Researcher: The target is an SH3 domain-containing protein from Rhodobacterales.

Target sequence: MFRLLIFASAAILAATMAWAGEVRMVNSPGDGFLNLRSGPGSDFAIILPMNHGSLVEVLETKGNWRRVLHEESGATGWAYGKYLAPFEGGVPIKFVYSPGDGYLNLRTGPGTGFAIIRRMYNGDAVEIVERKGSWVRVYHQSGAEGWCSEKYLRN

Starting minibinder sequence: MKERHRRLLKAVMTPKERELFLRLFDSGASEEETLAEMRRAIGAEENFKRWLMARKVIELIYKVER

A model of the two together, with the target as the first chain:
Amino acid sequence: MFRLLIFASAAILAATMAWAGEVRMVNSPGDGFLNLRSGPGSDFAIILPMNHGSLVEVLETKGNWRRVLHEESGATGWAYGKYLAPFEGGVPIKFVYSPGDGYLNLRTGPGTGFAIIRRMYNGDAVEIVERKGSWVRVYHQSGAEGWCSEKYLRN
Amino acid sequence: MKERHRRLLKAVMTPKERELFLRLFDSGASEEETLAEMRRAIGAEENFKRWLMARKVIELIYKVER
């Protein structure tokens, strides 16, 4: 019994470490989603749209396609691998880069006519959570959320 | 809690942070309260990428496990 428990614990640890490398995040802020399909190709039926930012576990790879378990829905299917960012290594972020002003306004909506919530300064980090044309909704490192021009965000 | 979700917590939190999260979750804290406490504990501005990862795991757990 004791040796079996030790062996089981070691196997669980190894599986946990390998499994963490198989976790991905849907990175599709433009569309807001990535389709989960019945097979590995754009010709296969859509099962459901997986929201941008949701987590999946990769179960299998075939070319550019990944068979995944969508954590939120519990559904299994195929998704295009280009839109699955590695979860380990961090959520994709952007940096404010406004060389003229030194800051970028965070607004209540997608346009210069919307009220300013606060300024964000060069070098500040944001996560893009939604895209509407040239405007993006972001989560700023301060915890503030709002809209800004994507023109002034860089990698 | 599902084993998959426990593994996600291990991937994004230190043991001390994970212990705090589980205490908050198991005691019935709201998602808002838990996010606020964990943001402070992790040091979100200093550890922004890791905070974003942790936030996504917390949100998933509250959506699926509650």

Modeller: All the structures and binding outcomes discussed here are computed predictions, not measurements.

Researcher: What does K63R, near the end of the binder's fourth helix, do?

Modeller: It is predicted to be neutral, so the starting design remains the current lead. Lysine lies against the target's E72 and forms a salt bridge with it, and arginine does the same. Either long, positively charged side chain seems to suit this acidic loop residue.

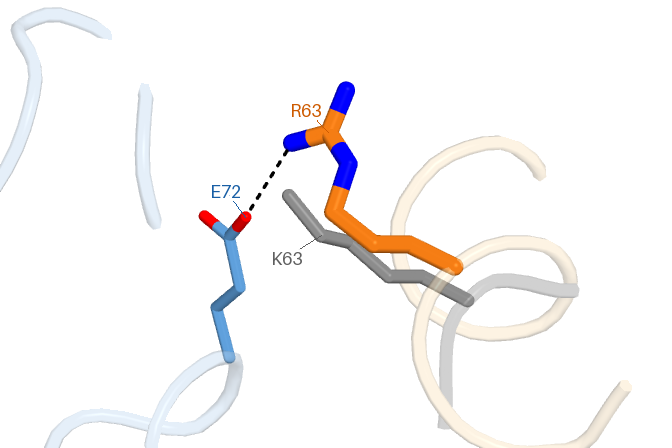
K63R beside target E72, with the old side chain in gray, the new one in orange and the target residue in blue. Here and below, any dashes link polar atoms that lie close in one sampled model; the description keeps to bonds found in a majority of the models.

Researcher: And E45D, in the binder loop before that helix?

Modeller: The predicted effect is negative. Both glutamate and the shorter aspartate only graze the target's Q141 and S142, so the local contacts explain little. Elsewhere, binder R7 gains a salt bridge to target E57, while binder K56 loses its contact with target V91 and its salt bridge to E127. Shortening the side chain may shift how the binder sits.

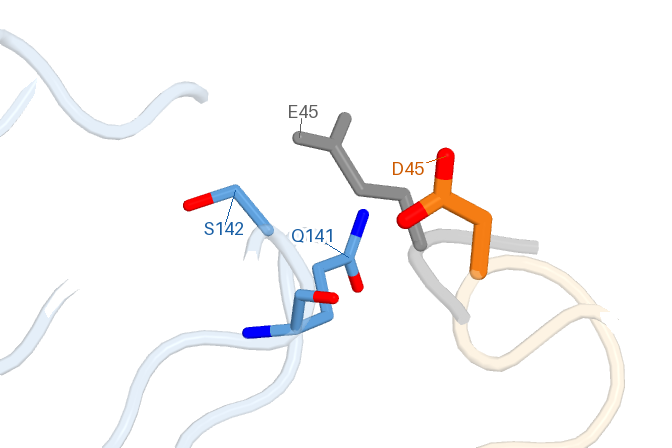
E45D near target Q141 and S142.

Researcher: What about R39L, in the third helix?

Modeller: This variant is expected to be a weaker binder. Arginine rests on the target's S142 and hydrogen-bonds to the backbone of Q141 and S142. A leucine side chain cannot make those bonds and only brushes target Y139, S142 and G143. Binder R55 also loses its salt bridge to target E145. This target loop probably favors a long hydrogen-bond donor.

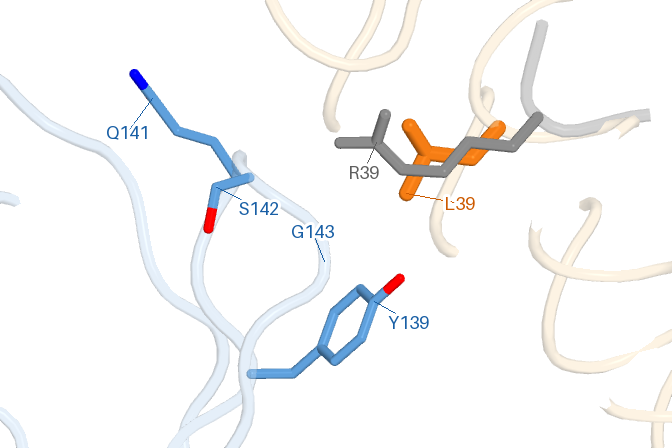
R39L with target Y139, Q141, S142 and G143.

Researcher: How does F48V, early in the fourth helix, fare?

Modeller: It is predicted to impair binding severely. Phenylalanine nestles among the target's I93, A125, V126, Y139, H140 and Q141, a largely nonpolar patch built mostly from strands. With valine, the binder cannot be placed reliably, so there are no new contacts to compare. The likely reason is that valine is too small to cover the surface the ring does.

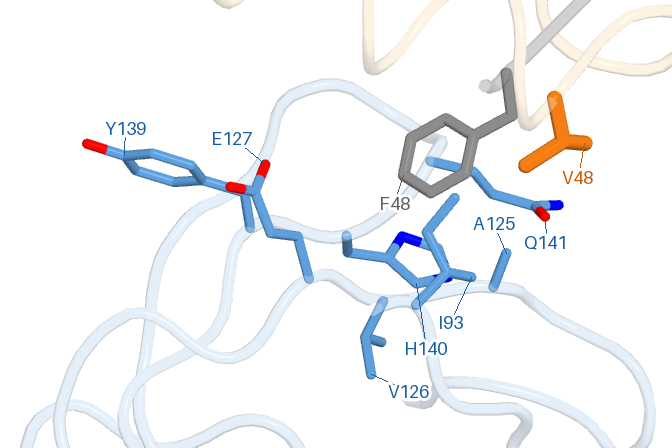
F48V among target I93, A125, V126, Y139, H140 and Q141.

Researcher: Further along that helix, what happens with L60H?

Modeller: The predicted effect is strongly negative. Leucine sits against the target's E71 and E72, whereas the histidine variant has no trustworthy bound arrangement. Glutamates have nonpolar carbons behind their charged tips, and leucine may fit against those better than a polar ring can.

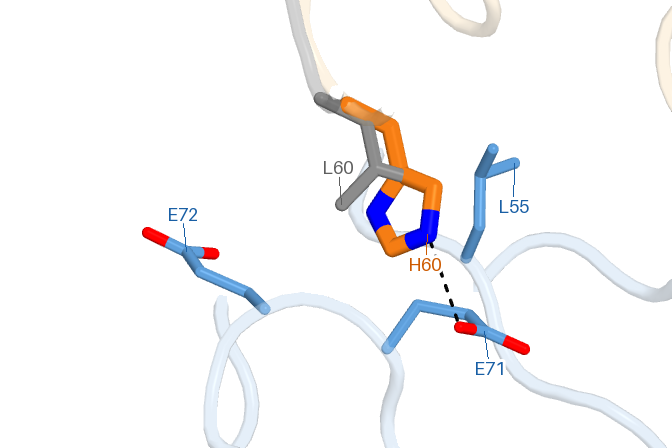
L60H near target L55, E71 and E72.

Researcher: And L60D, at the same position?

Modeller: That mutation is predicted to be highly deleterious. Again the binder's placement is uncertain. Aspartate would remove leucine's nonpolar surface and bring a negative charge up to the target's E71 and E72, so lost packing and repulsion are both plausible causes.

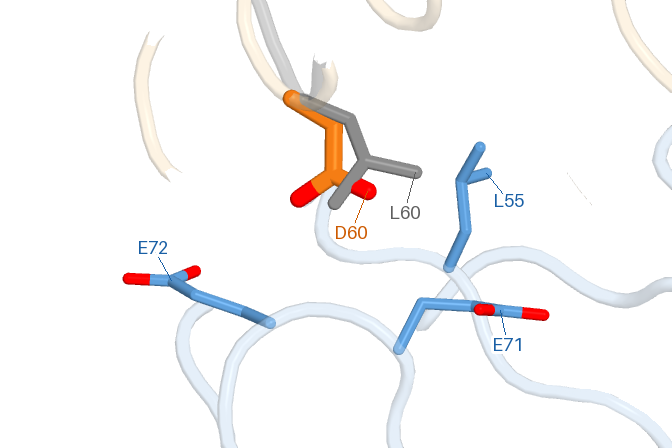
L60D laid onto the earlier design's pose, beside target L55, E71 and E72.

Researcher: What does K56H do, in the middle of the fourth helix?

Modeller: It is predicted to improve binding, and this variant becomes the current lead. Lysine touches the target's M25 and V91 and forms a salt bridge with E127. Histidine keeps the M25 contact, settles against target G53 and F87, and hydrogen-bonds to both E127 and the G53 backbone. Its compact ring, with two nitrogens, seems well suited to a site that mixes nonpolar surface with polar partners.

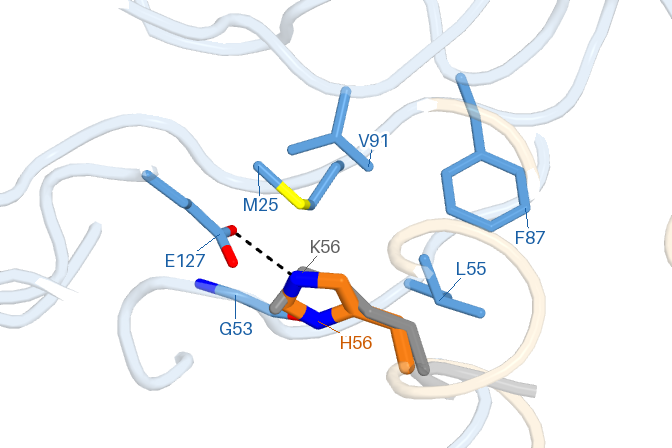
K56H among target M25, G53, F87, V91 and E127.

Researcher: With K56H carried forward, what is the effect of L60Y?

Modeller: The variant is expected to be a much weaker binder. Where leucine lies against target E71 and E72, tyrosine gives no dependable picture of the complex. Its large ring may be hard to accommodate there, although size alone would not account for the aspartate result.

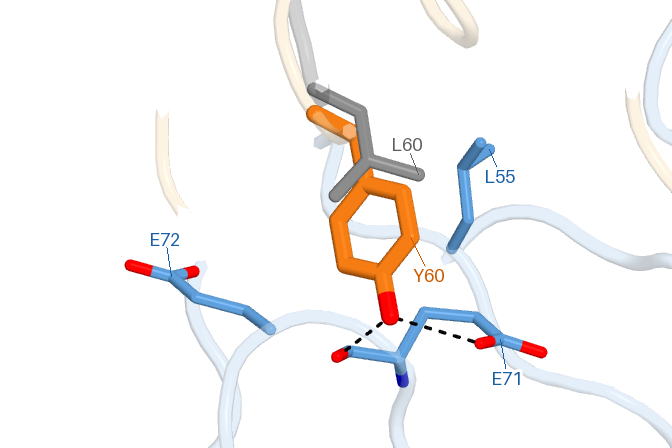
L60Y beside target L55, E71 and E72.

Researcher: Over in the first helix, what about R7V?

Modeller: This is predicted to be beneficial, making R7V/K56H the current lead. Arginine leans on the target's W19, while valine contacts neighboring A20 in the same target helix. Binder R4 gains a salt bridge to target E57, though binder L8 and V12 lose touch with target V23 and F87, respectively. A small nonpolar side chain may suit this hydrophobic helix, or the benefit may come through the new salt bridge.

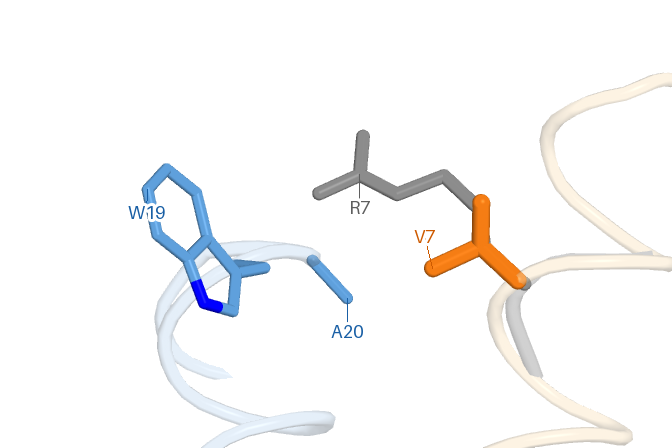
R7V next to target W19 and A20.

Researcher: How does M53I, in the fourth helix, compare with that lead?

Modeller: It is predicted to impair binding sharply. The binder's methionine lies along a target loop, touching F87, E88 and G90, and with isoleucine no reliable binding mode emerges. Both are hydrophobic, so shape is the likelier cause: isoleucine branches close to the backbone and lacks methionine's flexible reach.

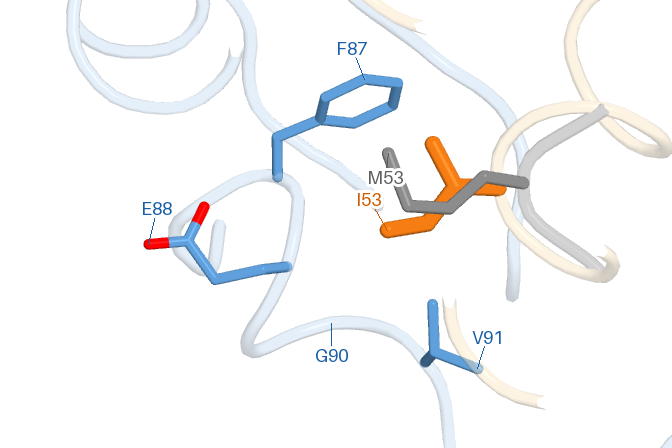
M53I with target F87, E88, G90 and V91.

Researcher: Back at binder position 56, what does H56Y do?

Modeller: Its predicted effect is strongly negative. Tyrosine still touches the target's M25 and F87 but loses histidine's hydrogen bonds to E127 and the G53 backbone. The changes spread: binder R4 trades its salt bridges with target E57 and E71 for a bond to the E71 backbone, and binder F48 loses contact with target I93. The larger ring may push the binder out of position.

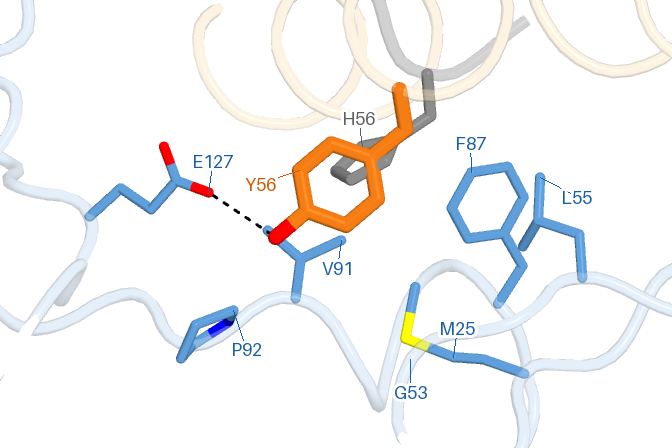
H56Y among target M25, G53, F87 and E127.

Researcher: And H56T?

Modeller: This variant is also expected to be a far weaker binder. Threonine contacts the target's L55 and F87, and binder V12 regains target F87, but the M25 contact and the hydrogen bonds to target G53 and E127 are gone. Threonine is polar, yet probably too short to span those partners.

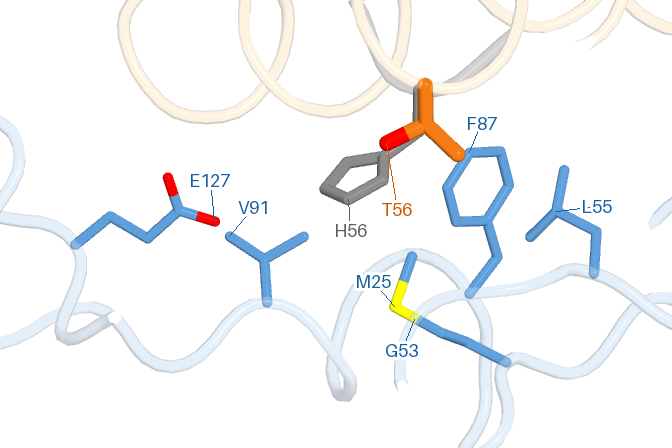
H56T with target M25, G53, L55, F87 and E127.

Researcher: What about H56R?

Modeller: It is predicted to be highly deleterious, so histidine stays. The contacts do not explain this. Arginine keeps the packing against target M25, G53 and F87, adds L55, hydrogen-bonds to the G53 backbone and forms a salt bridge with E127. Since lysine also trails histidine, a long, flexible cation may simply fit less well than the compact ring.

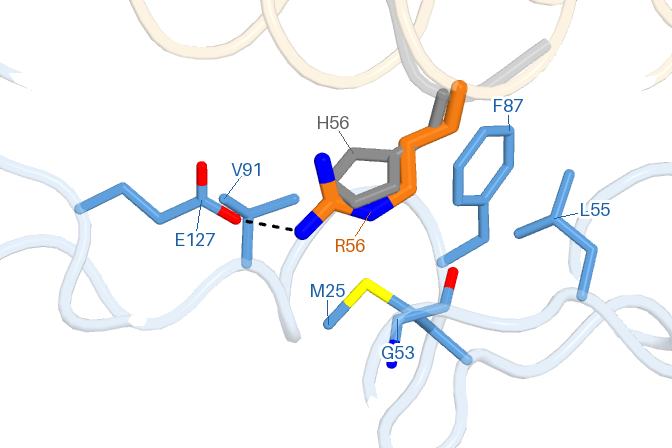
H56R among target M25, G53, L55, F87 and E127.

Researcher: What happens with A11R, in the first helix?

Modeller: The predicted effect is positive, and R7V/A11R/K56H becomes the current lead. Alanine makes no consistent contact with the target. Arginine reaches across to hydrogen-bond with the backbone of target G21 and form a salt bridge with E88, and binder V12 again meets target F87. The longer side chain appears to bring an unused position into the interface.

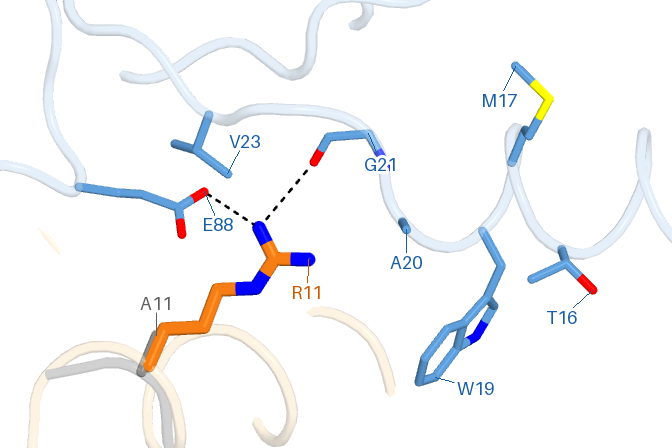
A11R near target W19, A20, G21, V23 and E88.

Researcher: And if that position changes again, with R11L?

Modeller: That is predicted to be neutral, and the current lead keeps arginine. Leucine gives up the hydrogen bond and salt bridge but rests against the target's V23, F87 and E88. Nonpolar packing seems to make up for the lost polar bonds, suggesting that reaching this patch matters more than charge.

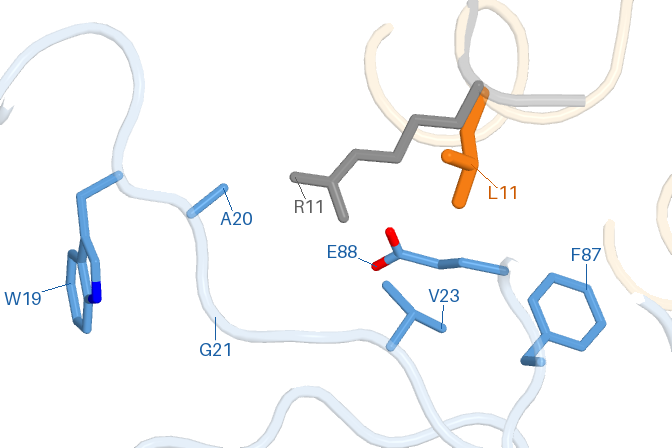
R11L with target G21, V23, F87 and E88.

Researcher: What does W51F do, in the fourth helix?

Modeller: The variant is expected to bind about as well as the current lead, which retains tryptophan. Tryptophan hydrogen-bonds to the target's Y139. Phenylalanine has no donor and packs against Y139 instead, while binder R39 picks up a hydrogen bond to that tyrosine, which may offset the loss.

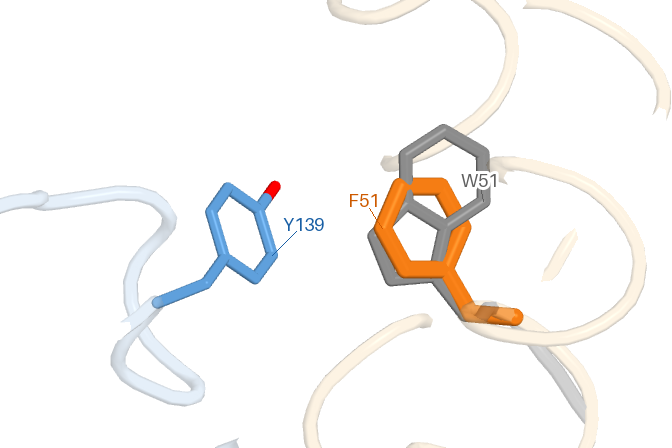
W51F beside target Y139.

Researcher: How does L60Y fare now that R7V and A11R are present?

Modeller: It is again predicted to impair binding severely. This time tyrosine is modelled against target E71 and E72, the same partners leucine has, so the contacts alone give no explanation. The same outcome in two backgrounds suggests a preference for leucine's size and aliphatic shape.

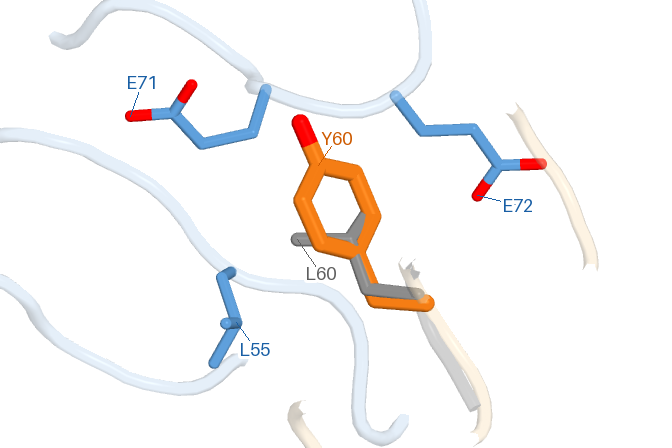
L60Y with target L55, E71 and E72.

Researcher: And M53Q, in the same helix?

Modeller: The predicted effect is neutral, so methionine stays. Methionine contacts the target's F87, E88 and G90, while glutamine keeps the F87 contact and hydrogen-bonds to the backbone of F87 and E88. Set beside the isoleucine result, this suggests that the position needs a flexible side chain with no branch near the backbone, whether polar or not.

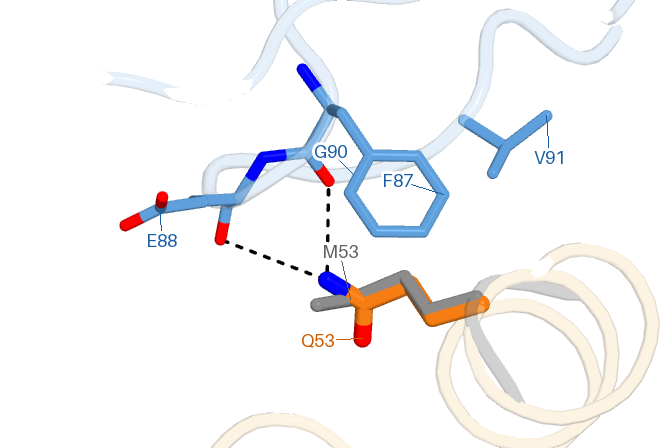
M53Q beside target F87, E88, G90 and V91.

Researcher: Which design comes out best overall?

Modeller: The R7V/A11R/K56H variant, which is expected to be a much stronger binder than the starting design and has a confidently predicted interface.

Final sequence: MKERHRVLLKRVMTPKERELFLRLFDSGASEEETLAEMRRAIGAEENFKRWLMARHVIELIYKVER

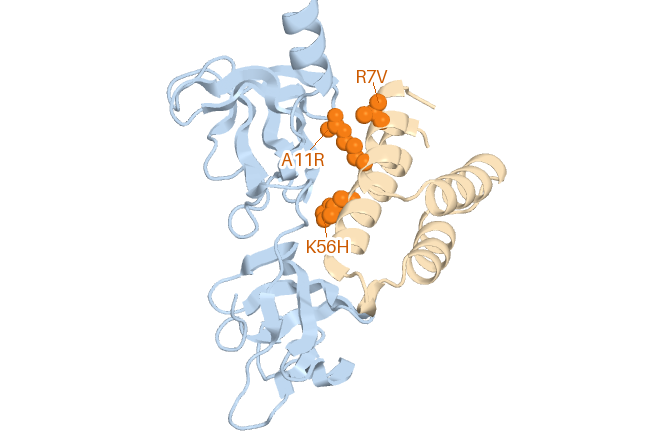
The whole final complex, with the target in pale blue, the binder in pale orange and the R7V/A11R/K56H side chains as orange spheres.

Researcher: So what does this target want from a binder?

Modeller: The predictions favor an interface carried by the binder's fourth helix. That means a large nonpolar ring, F48, on the target patch around I93 and Y139; a compact hydrogen-bonding ring, H56, between target G53 and E127; and an aliphatic L60 against target E71 and E72. Binder position 53 takes a flexible methionine or glutamine along the target's F87 loop.

Around that core, they favor arginine at binder position 39 to bond with the target's backbone, valine over arginine at 7, and a side chain at 11 that reaches the target, either arginine or leucine. Binder position 51 accepts tryptophan or phenylalanine, and 63 accepts lysine or arginine.

The largest predicted penalties come from valine at binder position 48, isoleucine at 53, tyrosine, threonine or arginine at 56, and histidine, aspartate or tyrosine at 60. R39L and E45D are predicted to cost less, but are also best avoided.